# Tuning a minibinder against a universal stress protein

A tryptophan on a short helical stretch is the most distinctive residue of this site on a universal stress protein from a Verrucomicrobiota bacterium. The site also includes a largely hydrophobic strand and the face of another helix.

Target: MFQKILVGYDGSKGAKVALERAAVMAKNYNATLTALWVRESLPRHSDLPGEYEEEAEAANSYFKERQKEVAAVAAKHGISIRCETRRGHPAKAILKFAEEGGYDLIVVGHSDHSELWGRLLGDTADRISDHAHCSVLIVK

Starting minibinder, 84 residues: MARRIEAPLEKGDSRAYVEIIQPSPDAKELHVMVVFKSPKAGFILFFKVPASSSVEEILAKVADIIYNLLGTDLSKFKKRIEES

Computed backbone of the complex, before any changes:
């Protein structure tokens, strides 16, 4: 059914559930899996050079932590997971990455403060489901 | 094919609903939405199928996806979906 899976992963509780679900599917379908962390644009409002370097180092450290988490899930399920990062609006970056990479499934987590069954899915999940050219799985 | 089909699926506390929408009379694809809820897990799945797809083919795909997603054998759910 699915051969090339993209999961949005920012380390949140919902994203961790999404990553686990995506890993199970990737193993069962023998599909490739990429975890994408989208960084919102960092403030360029800092005029101090040291603050830029500290923000860049913090972002790099945060991404390395996400890579470790992804690697642990990959090991747990006996699969490989590619880990990527992009800057921008989360939904737009995920949609663009999926289209350009020929992904056939996007997996994202559901916000804890939104209802899954009747109403809001979360801003990112709603935008992705409305605009994706491929299948979309939203997990809780 | 212009139809909306809800097929509630129950196994203990688990429920699934499938909606099949033809977005326009000349659409080449049907839009399928699956809502699954259980005490331990929940998801919404959006996918598309060719407009020529039968309901039976669509429900078989749903059962397969749920099995590969949750490891849950839905052969009993598949029968209920087909009977609905």
């Amino acid at each position: 059914m699915f051969q090339k899976i993209l999961v949005g992963y920012d380390g949140s509780k919902g994203a961790k559930v999404a990553l686990e679900r995506a890993a199970v599917m990737a193993k069962n379908y023998n599909a490739t899996l990429t975890a994408l962390w989208v960084r919102e644009s960092l403030p360029r409002h800092s005029d101090l050079p040291g603050e830029y370097e500290e923000e860049a180092e913090a972002a790099n450290s945060y991404f390395k932590e996400r890579q470790k988490e992804v690697a642990a899930v990959a090991a747990k399920h006996g699969i490989s997971i590619r880990c990527e990062t992009r800057r921008g609006h989360p939904a737009k970056a995920i949609l663009k990455f999926a289209e350009e990479g020929g992904y056939d499934l996007i997996v994202v987590g559901h916000s804890d403060h939104s209802e899954l069954w009747g109403r809001l899915l979360g801003d990112t999940a709603d935008r992705i489901s409305d605009h994706a050219h491929c299948s979309v799985l939203i997990v809780k | 094919m212009a139809r909306r089909i809800e097929a509630p699926l129950e196994k203990g506390d688990s429920r699934a609903y499938v909606e099949i929408i033809q977005p326009s009379p000349d659409a080449k694809e049907l839009h399928v939405m699956v809502v699954f809820k259980s005490p331990k897990a929940g998801f919404i799945l959006f996918f598309k199928v060719p407009a020529s797809s039968s309901v039976e083919e669509i429900l078989a795909k749903v059962a397969d996806i749920i099995y590969n997603l949750l490891g849950t054998d839905l052969s009993k759910f598949k029968k209920r979906i087909e009977e609905s």

The binder's fourth strand pairs with the target's strand through backbone hydrogen bonds to V136, I138 and K140. Its third strand meets target W117, and its first helix rests against target R21, M25, N28 and Y29. All structures and outcomes here are computed predictions, with no measurements behind them.

## Step 1: I44L

Can I44L be regarded as beneficial for engaging the target?

Prediction: No, it is inconsequential. On the binder's pairing strand, leucine keeps the backbone bond to target I138 and the contact with L116, and also reaches L121. Either aliphatic shape seems to fit, and I44 stays.

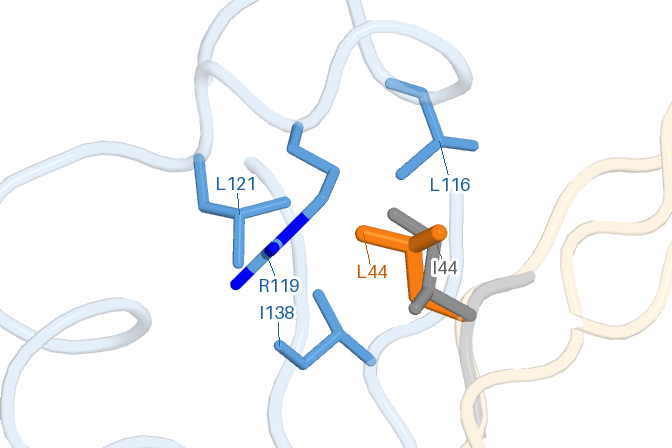
I44L, with the old side chain gray, the new one orange, and target L116, R119, L121 and I138 blue. In every panel, a dashed line is a polar contact in that particular model; a bond that most other predictions lack is treated as absent in the text.

## Step 2: A41W and F46V

What is the impact of A41W with F46V on binding strength?

Prediction: Binding strength decreases, so neither is kept. On the pairing strand, valine holds the backbone bond to target V136 but loses the ring's packing against S129, V136 and I138. Binder W41 settles against target R21, while binder L69 and L70 lose it. Either change could be responsible.

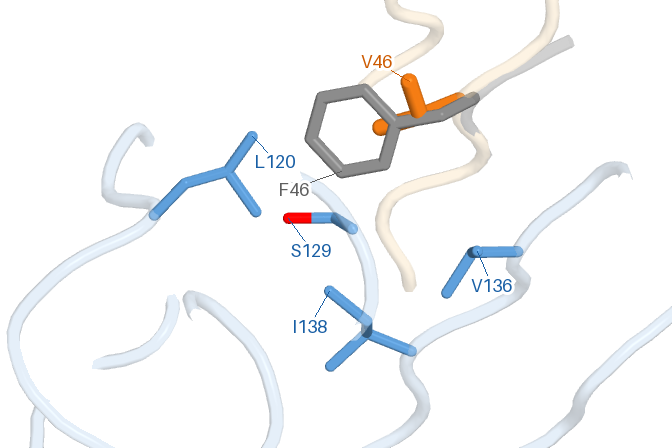
F46V beside target L120, S129, V136 and I138.

## Step 3: K37T

Does K37T reduce the binder's affinity?

Prediction: No, it leaves affinity about as it is, and K37 stays. The shorter threonine on the third strand only grazes target W117, while binder M33 gains contact with target R119. The lysine's packing on the indole appears dispensable, or else is compensated.

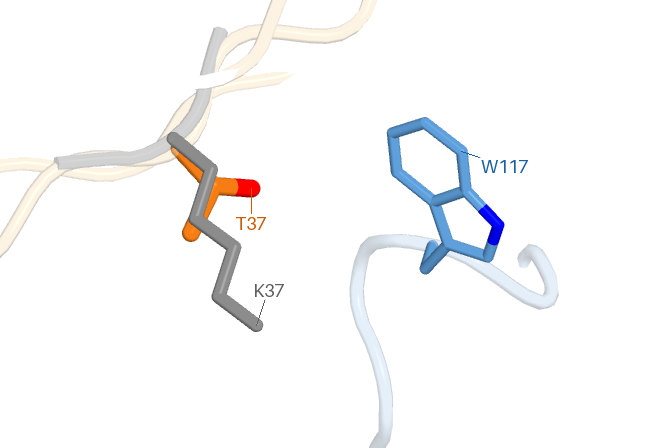
K37T beside target W117.

## Step 4: K61L and I65V

Claim: the variant with K61L and I65V binds better than the running best. Agree or disagree?

Prediction: Disagree; it is about equal, and neither is adopted. Position 61 of the binder's helix hardly reaches target M1 with either side chain. Valine at 65 gives up packing against target M1 and F2 and only brushes F2 and Y29, which suggests a forgiving edge.

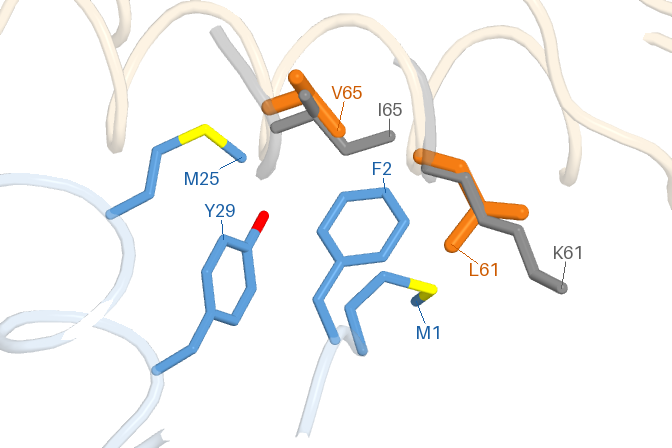
I65V and K61L near target M1, F2, M25 and Y29.

## Step 5: L69I

Is L69I beneficial for engaging the target?

Prediction: No, it makes little difference, and L69 stays. This helix position keeps target M25 and L137 but lets go of R21. Binder F43 also loses target V139, and binder D64 its hydrogen bond to target Y29. Keeping a hydrophobic group against the methionine and leucine may be enough.

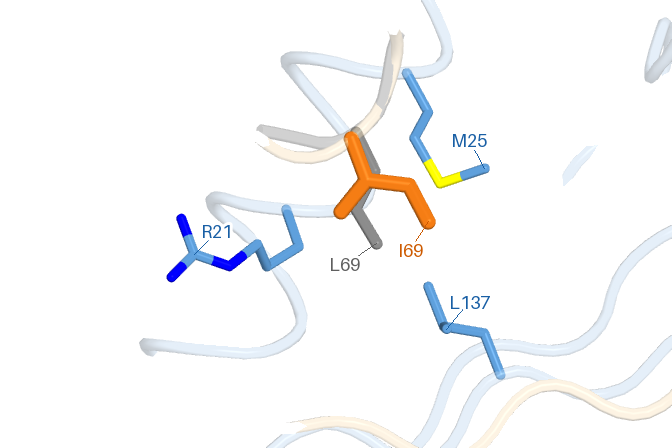
L69I beside target R21, M25 and L137.

## Step 6: F36L and L45V

How do F36L and L45V together affect binding strength?

Prediction: Binding strength decreases, and both are dropped. Binder position 36 skims target W117 before and after. On the pairing strand, L45 lies against target L137, which the shorter valine scarcely reaches. Target R21 also trades binder L70 for F43. Lost hydrophobic packing is a plausible cause, though neither change is isolated.

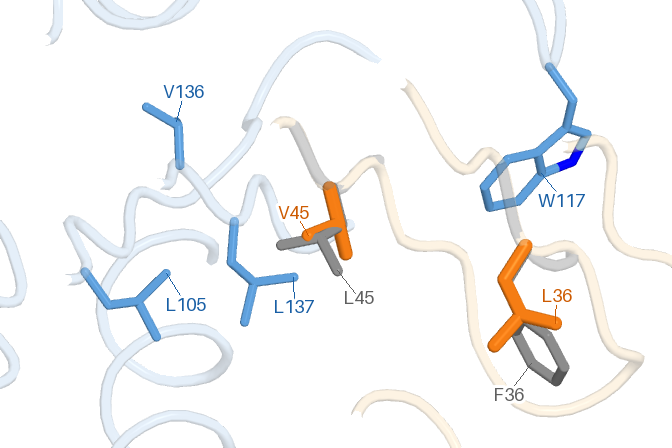
L45V and F36L with target L105, W117, V136 and L137.

## Step 7: K37E and F46V

Does K37E with F46V reduce affinity?

Prediction: Yes, it reduces it, so the running best stands. Binder E37 still leans on target W117 and adds a hydrogen bond to it. V46 again loses side-chain contact with target S129, V136 and I138. Binder I44 picks up I138, and binder L70 loses target R21. Both weaker variants carrying F46V lack the ring, making that the likely cause.

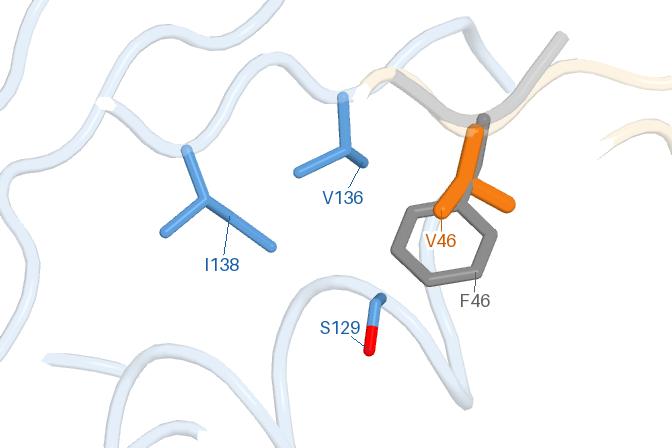
F46V beside target S129, V136 and I138.

## Step 8: D64E and N68F

Claim: D64E with N68F improves on the running best. Agree or disagree?

Prediction: Disagree; binding is about equal, and neither is kept. On the binder's helix, the longer glutamate loses the hydrogen bond to target Y29. Phenylalanine, like asparagine, rests on target N28 and Y29 and keeps the backbone hydrogen bond to N28. This patch seems to accept polar and aromatic groups alike.

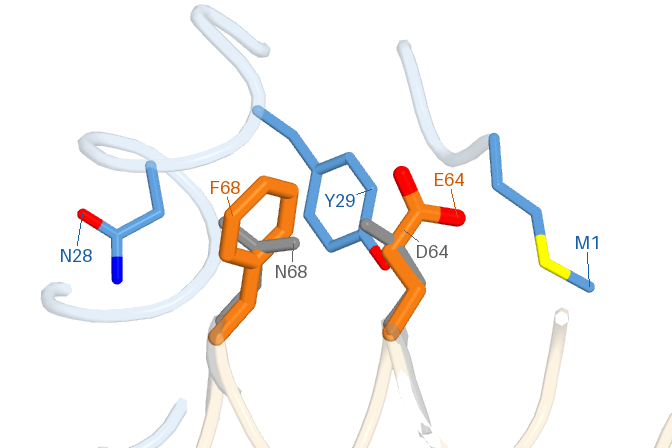
N68F and D64E near target M1, N28 and Y29.

## Step 9: V35N

Can V35N be considered beneficial for binding?

Prediction: No, it is inconsequential, and V35 stays. This third-strand position exchanges packing against target W117 for a hydrogen bond to the backbone of L116. The polar gain may roughly offset the hydrophobic loss.

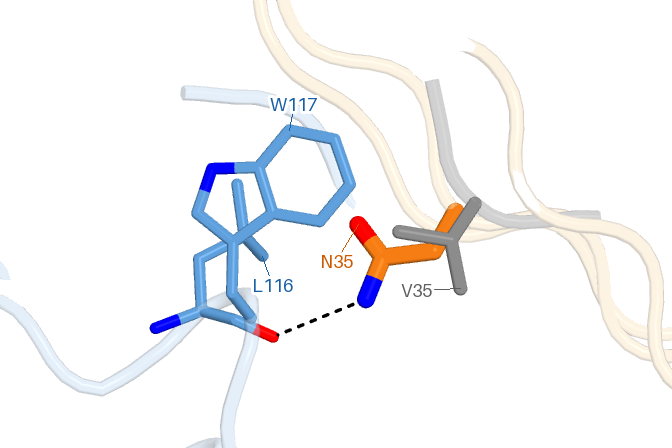
V35N beside target L116 and W117.

## Step 10: Y17K and T72V

What do Y17K and T72V together do to binding strength?

Prediction: Binding strength increases, and both enter the running best. On the binder's second strand, Y17 has no lasting contact, whereas lysine reaches target W117. Its long chain and positive charge are well suited to an indole ring. Loop position 72 makes no stable contact either way, and binder I44 loses target L116. The new contact is an appealing explanation, but the credit belongs to the pair.

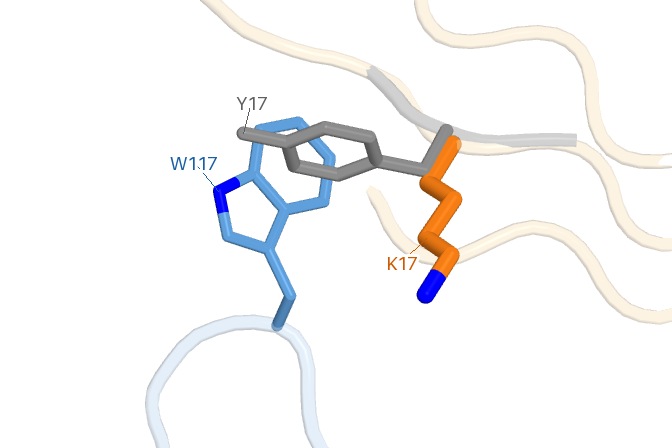
Y17K beside target W117.

## Step 11: M33W and F43W

Do M33W and F43W together lower affinity?

Prediction: Yes, they lower it greatly, and both are rejected. Binder M33 only grazes target R119, while W33 presses on L121 and I128. On the pairing strand, W43 keeps target L137 but loses V139. The binder shifts, losing the contacts of its F46, D64 and N68 side chains with target I138, Y29 and N28, respectively. The added bulk probably cannot fit the original pose.

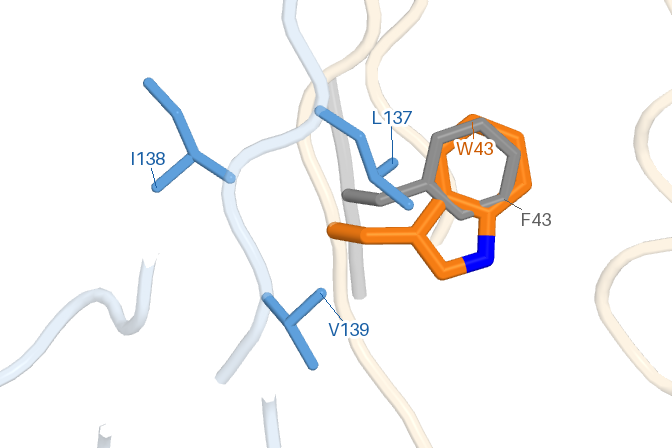
F43W beside target L137, I138 and V139.

## Step 12: F36Y

Claim: the F36Y variant is a better binder than the running best. Agree or disagree?

Prediction: Agree, it binds better, and F36Y is carried forward. In the running best, this third-strand phenylalanine has no persistent target contact. Tyrosine adds a hydroxyl and only brushes target L116, so the contacts do not explain the gain.

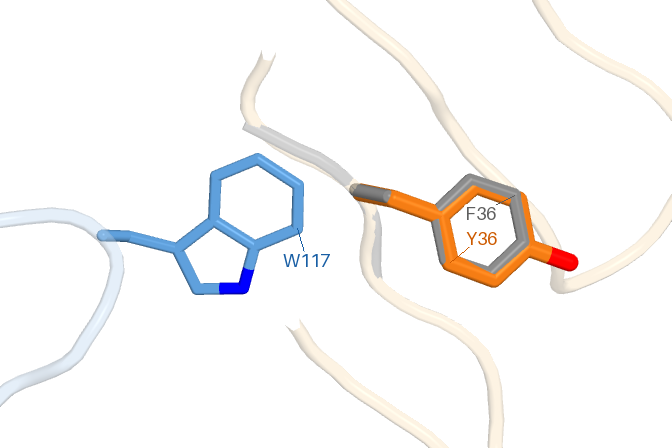
F36Y with target W117.

## Step 13: A16M and V35I

Is A16M with V35I beneficial for engaging the target?

Prediction: No, it is detrimental, and neither is kept. Binder position 16 makes no sustained contact before or after, and isoleucine at 35 rests on target W117 as valine does. Both side chains grow, but the contacts leave the loss unexplained.

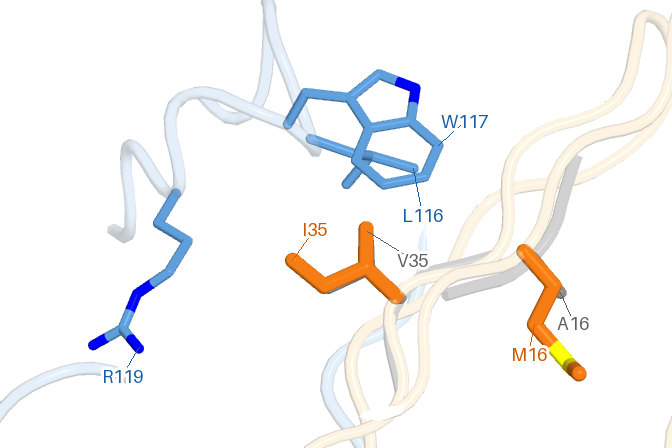
V35I and A16M with target L116, W117 and R119.

## Step 14: K37V and F46Q

What is the effect of K37V with F46Q on binding strength?

Prediction: Binding strength decreases, and the running best is unchanged. Binder V37 still meets target W117. Q46 keeps the strand pairing, lies against target S129 and V136, and hydrogen-bonds to the S129 backbone, but loses I138. Target R119 gains a salt bridge with binder E19 and packing from M33 and I44. These additions may not repay the loss of an aromatic ring on a hydrophobic surface.

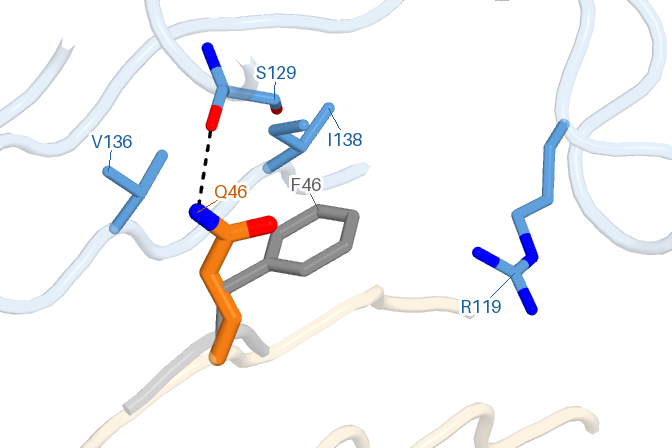
F46Q with target R119, S129, V136 and I138.

## Step 15: L45R and L69K

Does L45R with L69K reduce affinity?

Prediction: Yes, it reduces it severely, and both are discarded. In the running best, these leucines converge from strand and helix on target L137, with binder L69 also covering target R21 and M25. The variant has no reliable modelled pose, so its contacts are unknown. Burying positive charges in a greasy patch beside an arginine is probably costly.

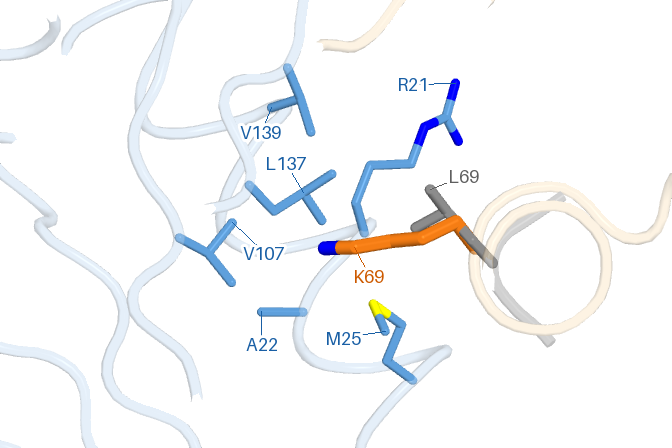
L69K, laid onto the earlier design's pose, with target R21, A22, M25, V107, L137 and V139.

## Step 16: L45Q and L69A

Claim: L45Q with L69A gives a better binder than the running best. Agree or disagree?

Prediction: Disagree; it binds far worse, and neither is kept. The same leucines over target L137 give way to a polar side chain and a very small one, and again the binder cannot be placed with confidence. Neither is charged, which suggests that losing hydrophobic cover is damaging in itself.

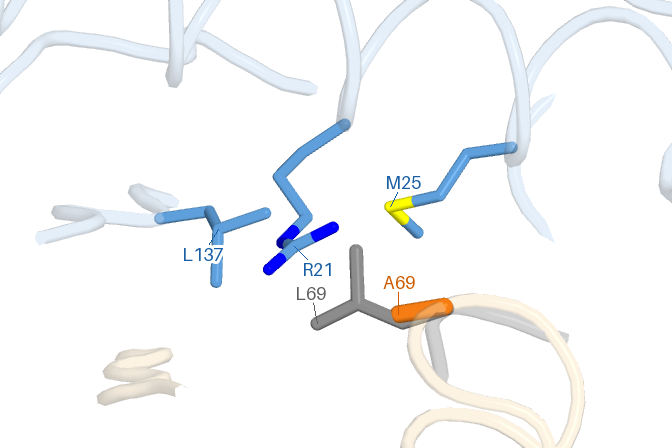
L69A, laid onto the earlier design's pose, with target R21, M25 and L137.

## What this target wants

The best design overall carries Y17K, F36Y and T72V. It is predicted to bind better than the start, with a confidently modelled interface.

Final sequence: MARRIEAPLEKGDSRAKVEIIQPSPDAKELHVMVVYKSPKAGFILFFKVPASSSVEEILAKVADIIYNLLGVDLSKFKKRIEES

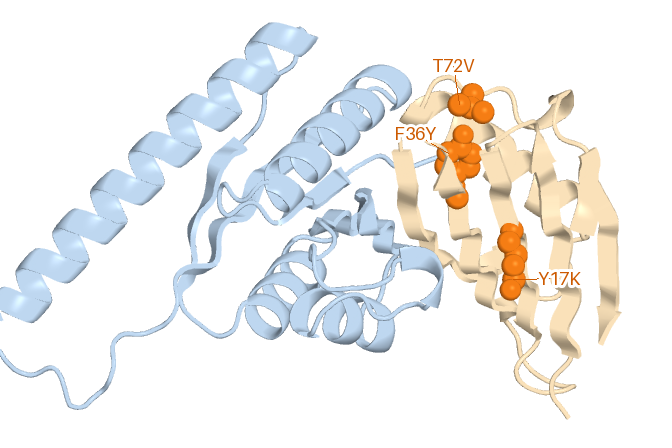
The final complex, with the target pale blue, the binder pale orange, and side chains that differ from the start as orange spheres.

The predictions favor a binder strand whose G42, I44 and F46 backbones pair with target K140, I138 and V136. Around it they favor closely fitted hydrophobic side chains on the binder: phenylalanine at 43 and 46, leucine at 45, and leucine or isoleucine at 44 and 69. Near target W117, they favor binder K17, tested only together with V72, and Y36.

Binder positions 35, 37, 61, 64, 65 and 68 tolerate some substitutions without predicted gain. Judging from paired changes, the things to avoid are a small or polar residue at 46, shortened, polar or charged residues at 45 and 69, tryptophans at both 33 and 43, and A16M combined with V35I.